Designing a minibinder for BH2346

The target is the BH2346 protein from Bacillaceae.

Target sequence: MDYSSKISSLTSEINQLNSVIREVSRNREELAHARYKLLNKKGDLASDARWIHEPENGHDQSRGVISSEHDDARNSIERAYADSPKQIQEMIDAIDQERNRLSREIDHKRASIASRRSRITALKAKQRLHDQKG

Starting binder sequence: DEQAAYRAAAVRRFETLRDEIKEGVEILLRTLARRASSSSGSAPATRRAARDLQEAYRVLMRAMDRPLAALEAEPEEEEE

Backbone model:
């Protein structure tokens, strides 16, 4: 019995799995970089919220003007400064979910490679035994 | 006039932050789109991840664009 065709097929599958691992790892790194940028901007928004929420020392020259239009606009931007970091955090959480999925994909593919290497070793041993008997 | 300058500065600060976030996320989405197009494995999962992140990005952009629209509409009565 000749096992060479099956060994060749398993070897090709290992090579494909390694290629996928390299690509997934690069994508995981890119997600980490995007996450870092979003985290920095979330911090920037939090820092800026103090400025927009309570102008100090005469920065707001409109202090003597009382109108519902000014209150509505101030409330709208204050709400956005409060809400935008929450939305950024939701995006960070989605990125973290995807990074975890990519890590699990890599681990699964490494296990598949190990399994295929074991099968190749066993098939090569069977081939040697077969060649000796026959 | 000083009210207008205050509002313009607030709009500019918020627009700057929104644009920096947009640029970073658009790089991320392009990366996932390239992976989904060129990868022979996991392409359906990658396309799903790209769609999920694109939806989250749309929600984020709407949240950031609301205050910009409110600031641009505010003081129509004062600017006339």
């Amino acid at each position: 019995m000749d096992y060479s065709s099956k060994i060749s097929s398993l070897t090709s599958e290992i090579n494909q799995l390694n290629s996928v691992i390299r690509e997934v790892s690069r994508n995981r790194e890119e997600l980490a970089h995007a996450r870092y940028k979003l985290l920095n901007k979330k911090g920037d928004l939090a820092s800026d919220a103090r400025w927009i929420h309570e102008p100090e020392n005469g920065h707001d020259q409109s202090r003597g003007v009382i109108s519902s239009e000014h209150d509505d606009a101030r409330n709208s931007i204050e709400r956005a400064y409060a809400d935008s970091p929450k939305q950024i955090q939701e995006m960070i959480d989605a990125i973290d979910q995807e990074r975890n999925r990519l890590s699990r994909e890599i681990d699964h593919k490494r296990a598949s490679i190990a399994s295929r290497r074991s099968r190749i070793t066993a098939l090569k041993a069977k081939q040697r035994l077969h060649d000796q008997k026959g | 006039d000083e009210q207008a300058a205050y509002r313009a500065a607030a709009v500019r600060r918020f627009e700057t932050l929104r644009d920096e976030i947009k640029e970073g996320v658009e790089i991320l989405l392009r990366t996932l789109a390239r992976r989904a197009s060129s990868s022979s494995g996991s392409a359906p999962a990658t396309r799903r991840a790209a769609r999920d992140l694109q939806e989250a990005y749309r929600v984020l952009m709407r949240a950031m664009d609301r205050p910009l629209a409110a600031l641009e509409a505010e003081p129509e009565e004062e600017e006339e």

All structures here are computed, and the binding outcomes are judged from those models rather than measured.

Which direction does binding move with E20I/A49V?

Prediction: Downward. Glu20, in the binder's first helix, forms a salt bridge with target Lys41, while Ala49, in the second, grazes target Glu98. The edited binder cannot be placed reliably. Losing the charge pair may matter, but the edits are not tested separately. The starting design remains the current lead.

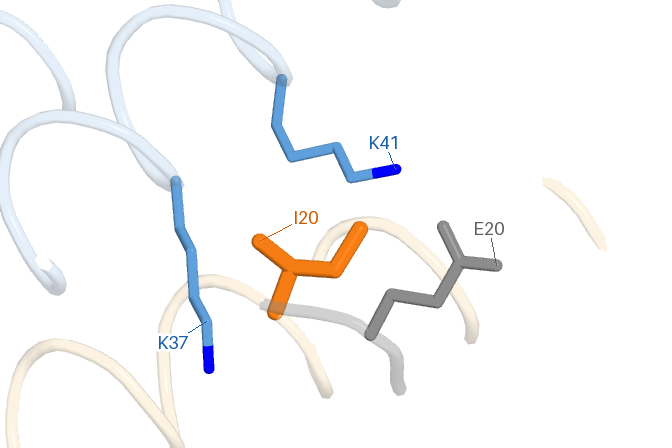
E20I is shown near target Lys37 and Lys41, with the old side chain gray, the new one orange and target residues blue. Here and below, any dashes link polar atoms that lie close in one sampled model; the discussion ignores those that don't recur across predictions.

What would you expect from E77Y?

Prediction: Roughly unchanged binding. Position 77 lies in the binder's tail, where neither glutamate nor tyrosine keeps hold of the target.

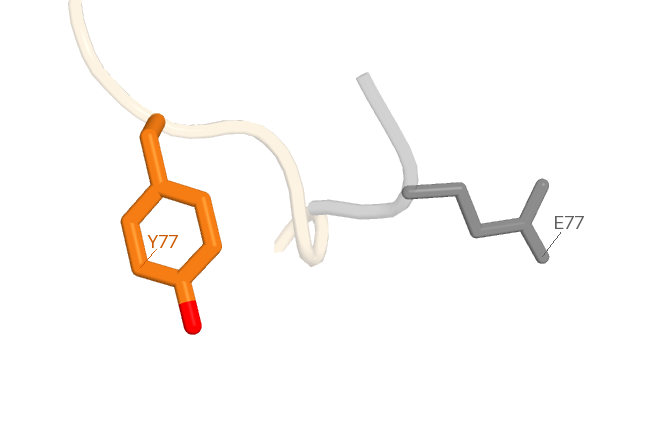
E77Y is shown with the old binder overlaid on the new pose and no target residue nearby.

What happens to predicted affinity with L60Y?

Prediction: It holds steady. Leu60, in the binder's second helix, rests against target Gln87 and Ile88. The larger tyrosine also reaches target Met91, but gains and losses elsewhere may cancel the benefit.

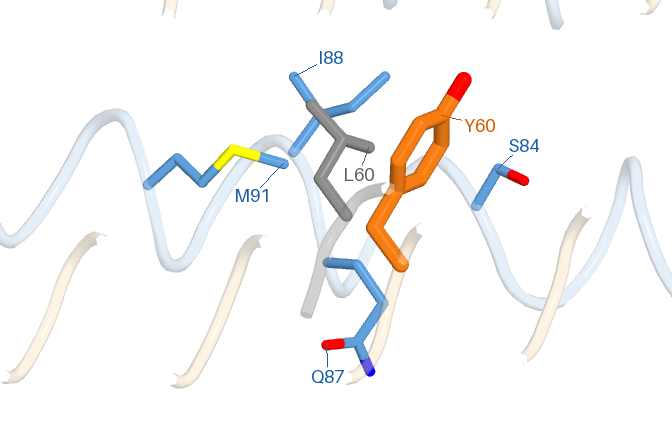
L60Y is shown with target Ser84, Gln87, Ile88 and Met91.

Does L17N compromise binding relative to the current lead?

Prediction: No, it matches it. Leu17, in the binder's first helix, lies against target Asp44 and Leu45. Asparagine keeps Leu45 and hydrogen-bonds to target Lys41 and Asp48, apparently a fair trade on this partly charged surface.

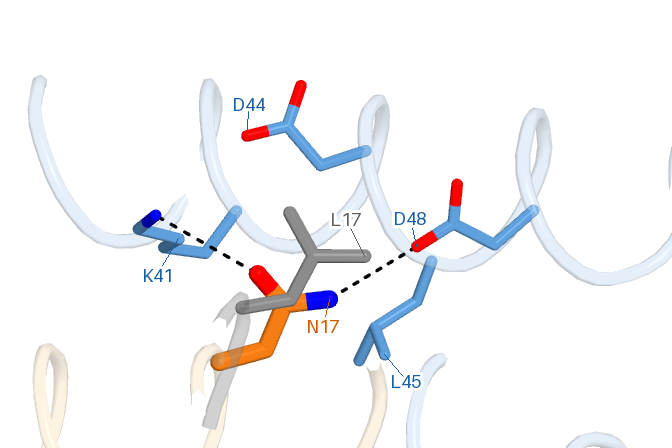
L17N is shown with target Lys41, Asp44, Leu45 and Asp48.

How does A10V change affinity for the target?

Prediction: It probably leaves it unchanged. Ala10, in the binder's first helix, only brushes target Ile52 and Ile77. Valine meets both and target Trp51, yet the extra nonpolar contact brings no evident reward.

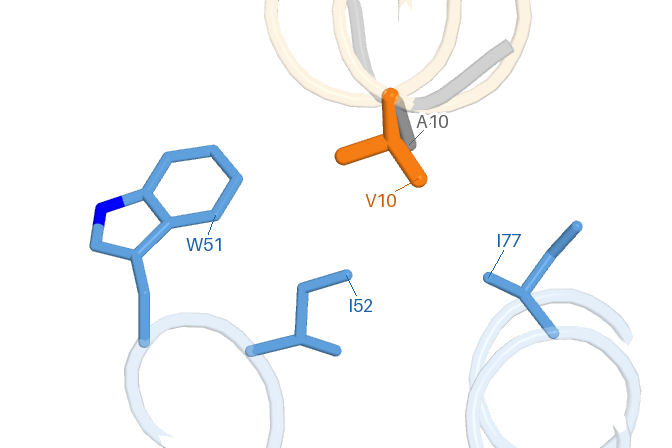
A10V is shown with target Trp51, Ile52 and Ile77.

Is the G24I design better, worse or a tie?

Prediction: Far better. Gly24, in the binder's first helix, has no side chain and scarcely reaches target Lys37. Isoleucine nestles among target Ala34, Lys37, Leu38 and Lys41. It likely fills a gap lined by nonpolar side chains and the lysines' hydrocarbon stems, and replacing flexible glycine may also steady the helix. This design becomes the current lead.

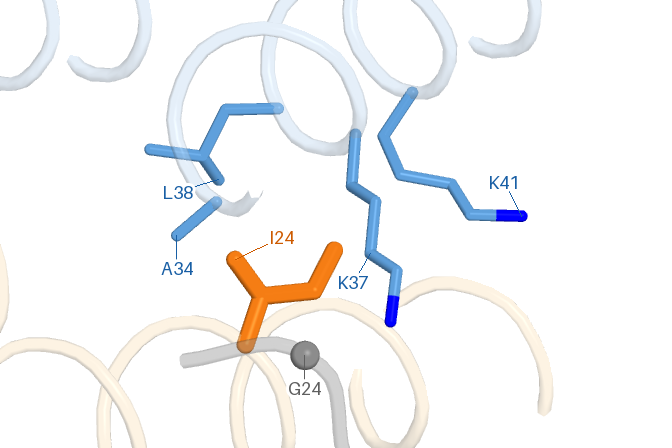
G24I is shown with target Ala34, Lys37, Leu38 and Lys41.

Which way does binding move with I24M?

Prediction: Downward. Methionine keeps target Lys37, Leu38 and Lys41 but loses Ala34. Compact, branched isoleucine seems to fit the site better than a long, flexible chain, so binder Ile24 stays.

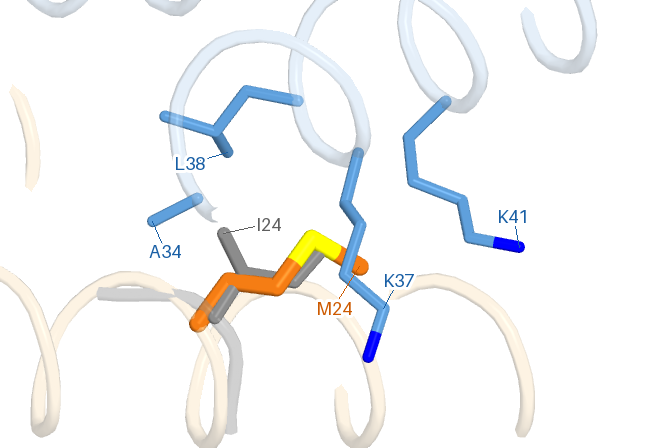
I24M is shown with target Ala34, Lys37, Leu38 and Lys41.

What should you expect if R35P is applied?

Prediction: About the same binding. Arg35, late in the binder's first helix, touches target Asn27 and Leu102 and forms a salt bridge with Glu105. Proline gives up these contacts, but also removes a positive charge near target Arg101, which may offset the loss.

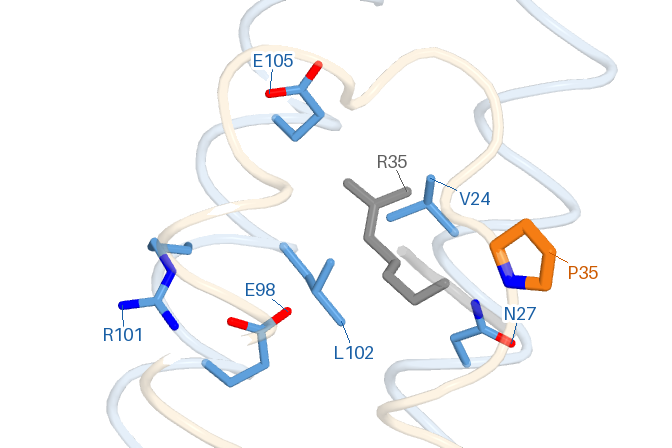
R35P is shown with target Asn27, Arg101, Leu102 and Glu105.

How does predicted affinity respond to Y6H?

Prediction: It stays level. Tyr6, early in the binder's first helix, leans on target Trp51 and Arg74. The smaller histidine ring keeps Trp51 and exchanges Arg74 for Pro55, suggesting a permissive site.

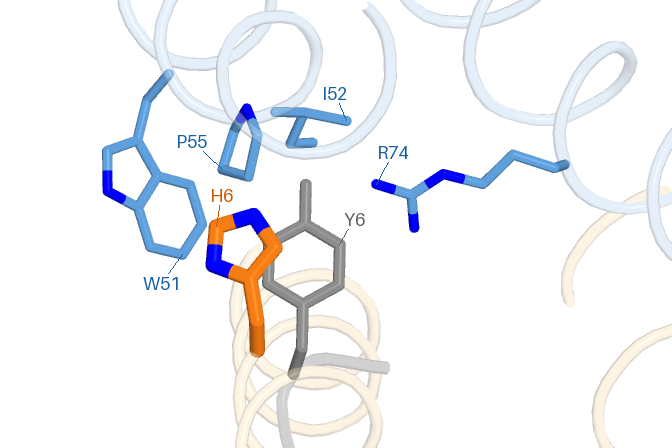
Y6H is shown with target Trp51, Ile52, Pro55 and Arg74, the old binder overlaid on the new pose.

Does V25A/L60K compromise binding?

Prediction: Yes, severely. Val25, in the binder's first helix, contacts target Met91, which alanine hardly reaches. Binder Lys60 abandons leucine's contacts with target Ser84 and Ile88, moving to Met91 and a salt bridge with Glu90. The binder shifts, and its Ile24 and Leu28 each lose a contact. Thinning the nonpolar core while adding a charge is a plausible cause, though neither edit can be blamed alone.

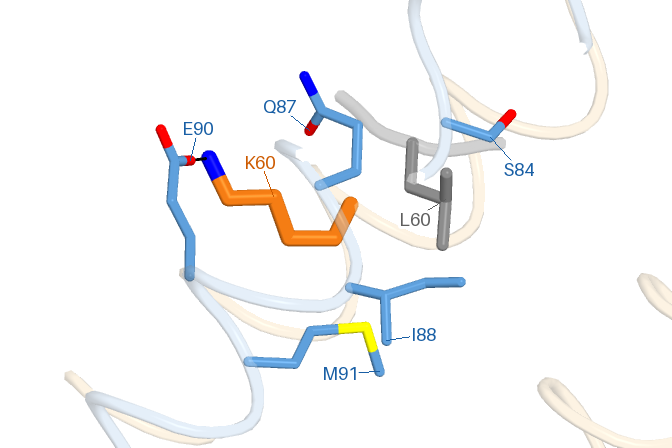
L60K is shown with target Ser84, Gln87, Ile88, Glu90 and Met91.

How does R7E/M64S affect affinity?

Prediction: It probably raises it. Arg7, in the binder's first helix, just skims target Ala73, whereas glutamate hydrogen-bonds to target His70. Met64, in the second helix, grazes target Leu45 and Ser84, and serine makes no lasting contact. New hydrogen bonds also link binder Tyr6 to the backbone of target Ile52, and the backbone of binder Ala10 to target Tyr81. Removing a positive charge near target Arg74 might help, but the credit cannot be divided. Both edits enter the current lead.

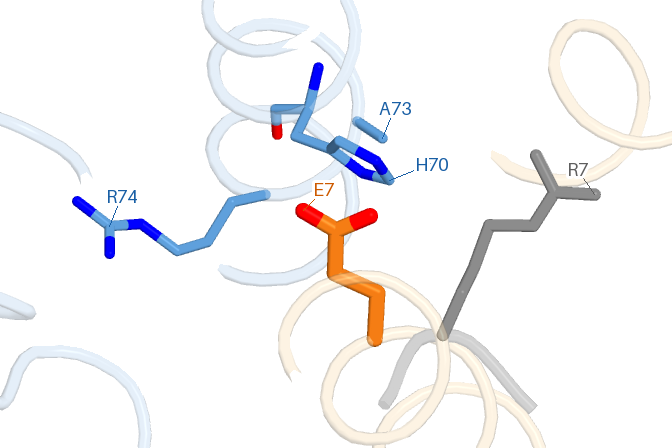
R7E is shown with target His70, Ala73 and Arg74.

Is T46S/L60Y better, worse or a tie?

Prediction: A tie. In the binder's second helix, Thr46 hydrogen-bonds to target Glu98; serine keeps that bond and adds one to Arg101, with less packing. Tyrosine retains Leu60's contacts with target Ser84, Gln87 and Met91 and adds Ile88. Both edits largely preserve the existing interactions, which may explain the tie.

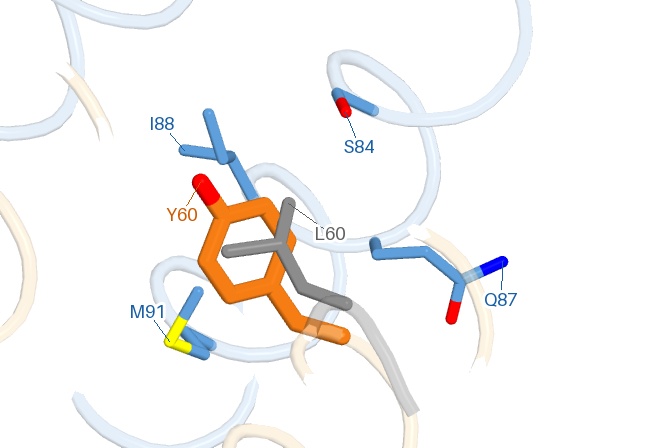
L60Y is shown with target Ser84, Gln87, Ile88 and Met91.

Where does binding go with E74V?

Prediction: Nowhere; it stays flat. At the end of the binder's second helix, neither Glu74 nor valine engages the target consistently.

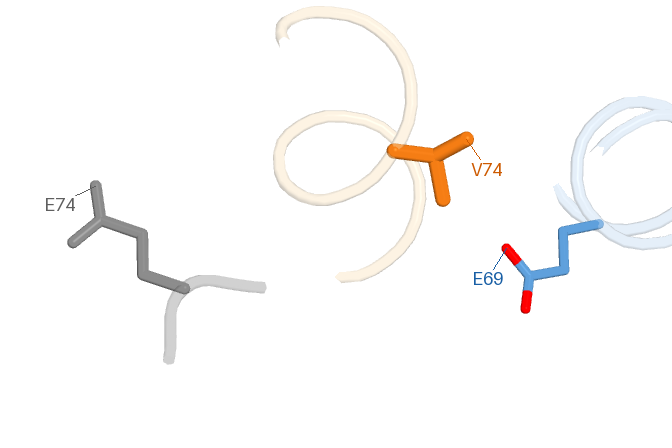
E74V is shown near target Glu69, the old binder overlaid on the new pose.

What would you expect of Y6R?

Prediction: Roughly unchanged binding. Arginine keeps binder Tyr6's contact with target Trp51 and picks up Pro55, but loses the hydrogen bond to the Ile52 backbone. Binder Arg13 also loses its salt bridge with target Asp48. Neither link appears essential.

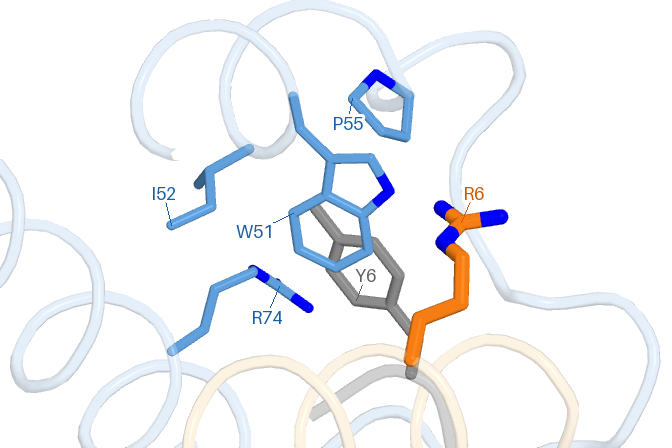
Y6R is shown with target Trp51, Ile52, Pro55 and Arg74.

What change in predicted affinity follows E7A?

Prediction: It holds steady. Alanine loses binder Glu7's contact and hydrogen bond with target His70. The earlier gain therefore more likely came from removing binder Arg7, from M64S, or from both.

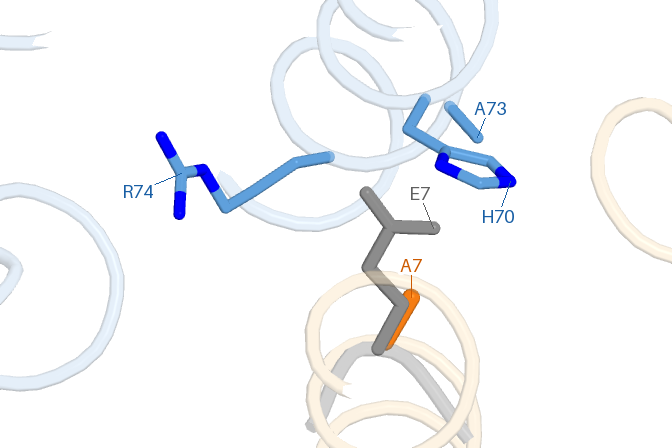
E7A is shown with target His70, Ala73 and Arg74.

Does Y6Q/A10L compromise binding relative to the current lead?

Prediction: No, it matches it. Glutamine gives up binder Tyr6's hold on target Trp51 and Ile52, only brushing Glu56 and Arg74. Binder Leu10 keeps the backbone hydrogen bond to target Tyr81 and adds nonpolar contact with Ile52 and Ile77. The edits may offset each other, or both may matter little.

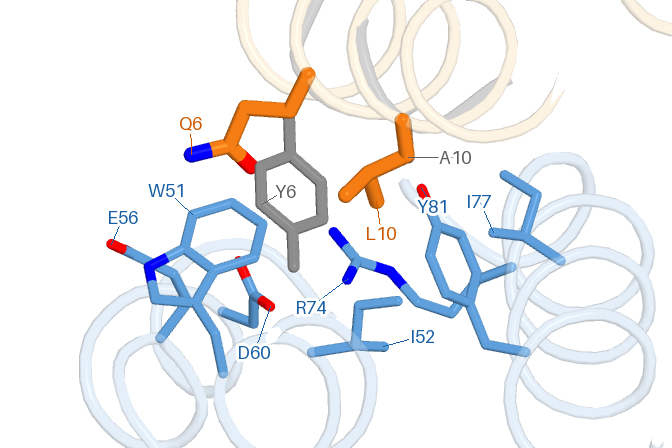
Y6Q/A10L is shown with target Trp51, Ile52, Glu56, Arg74, Ile77 and Tyr81.

How does D1G change affinity?

Prediction: It probably leaves it as it is. Asp1, at the binder's free end, only grazes target His70, so glycine has little to lose.

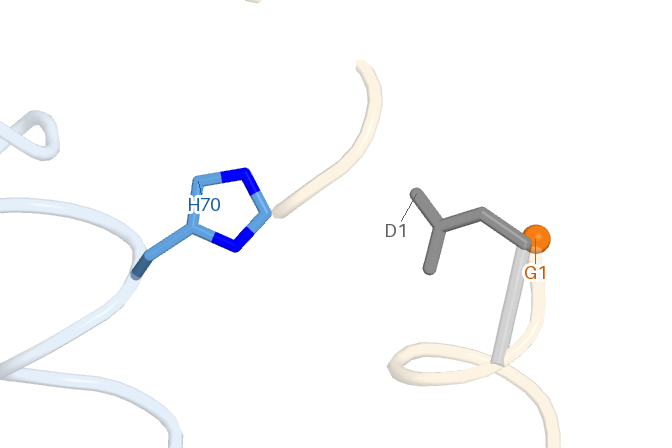
D1G is shown near target His70.

Is P67Q better, worse or a tie?

Prediction: Better. Pro67, in the binder's second helix, touches target Ser76, while glutamine lies along target Arg79 and Ala80. Elsewhere, binder Glu7 gains a salt bridge with target Arg74, and binder Leu71 regains target Ile77. Proline cannot donate a backbone hydrogen bond, so replacing it may let the helix settle more comfortably. This design becomes the current lead.

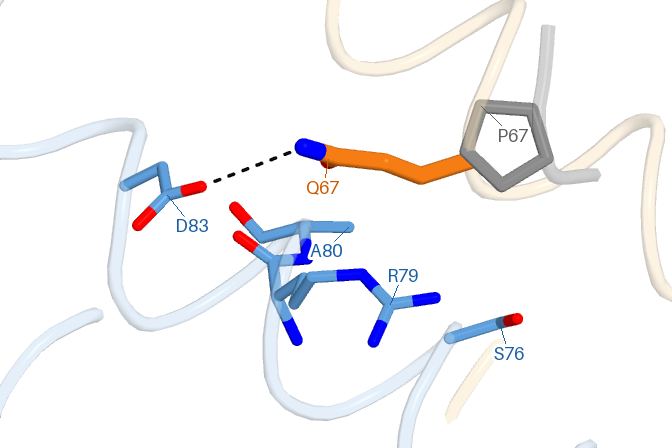
P67Q is shown with target Ser76, Arg79, Ala80 and Asp83.

The best design overall carries R7E/G24I/M64S/P67Q. It is predicted to bind far better than the start, with a confidently modelled interface.

Final binder sequence: DEQAAYEAAAVRRFETLRDEIKEIVEILLRTLARRASSSSGSAPATRRAARDLQEAYRVLMRASDRQLAALEAEPEEEEE

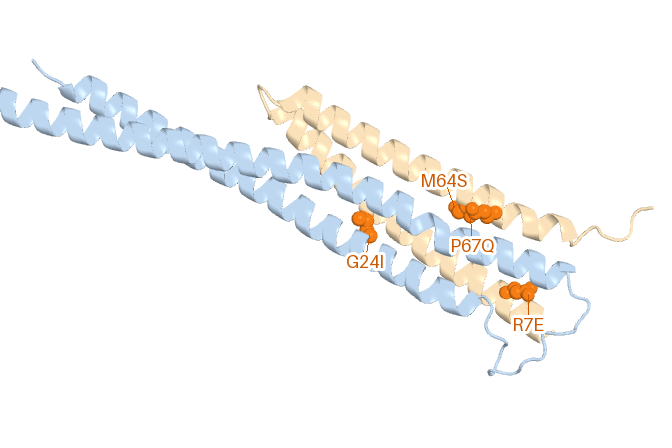
The final complex shows the target in pale blue, the binder in pale orange and the changed side chains as orange spheres.

What does this target want from a binder?

The predictions favor a nonpolar stripe laid along its helices. The clearest preference is at binder position 24, where isoleucine fits against target Ala34, Lys37, Leu38 and Lys41 better than glycine or methionine. Binder Phe14, Ile21, Leu28 and Leu53, none of them varied, extend the stripe across target Leu45, Tyr81, Ile88, Met91 and Ile95. Binder position 60 accepts leucine or tyrosine.

The models also favor glutamine over proline at binder position 67, and serine at 64 together with glutamate or alanine at 7. Binder positions 1, 6, 10, 17, 35, 74 and 77 tolerate the substitutions tried, and extra contacts alone do not ensure a predicted gain. The combinations to avoid are E20I/A49V, which removes the partner of target Lys41, and especially V25A/L60K, which trims and adds charge to the patch facing target Met91.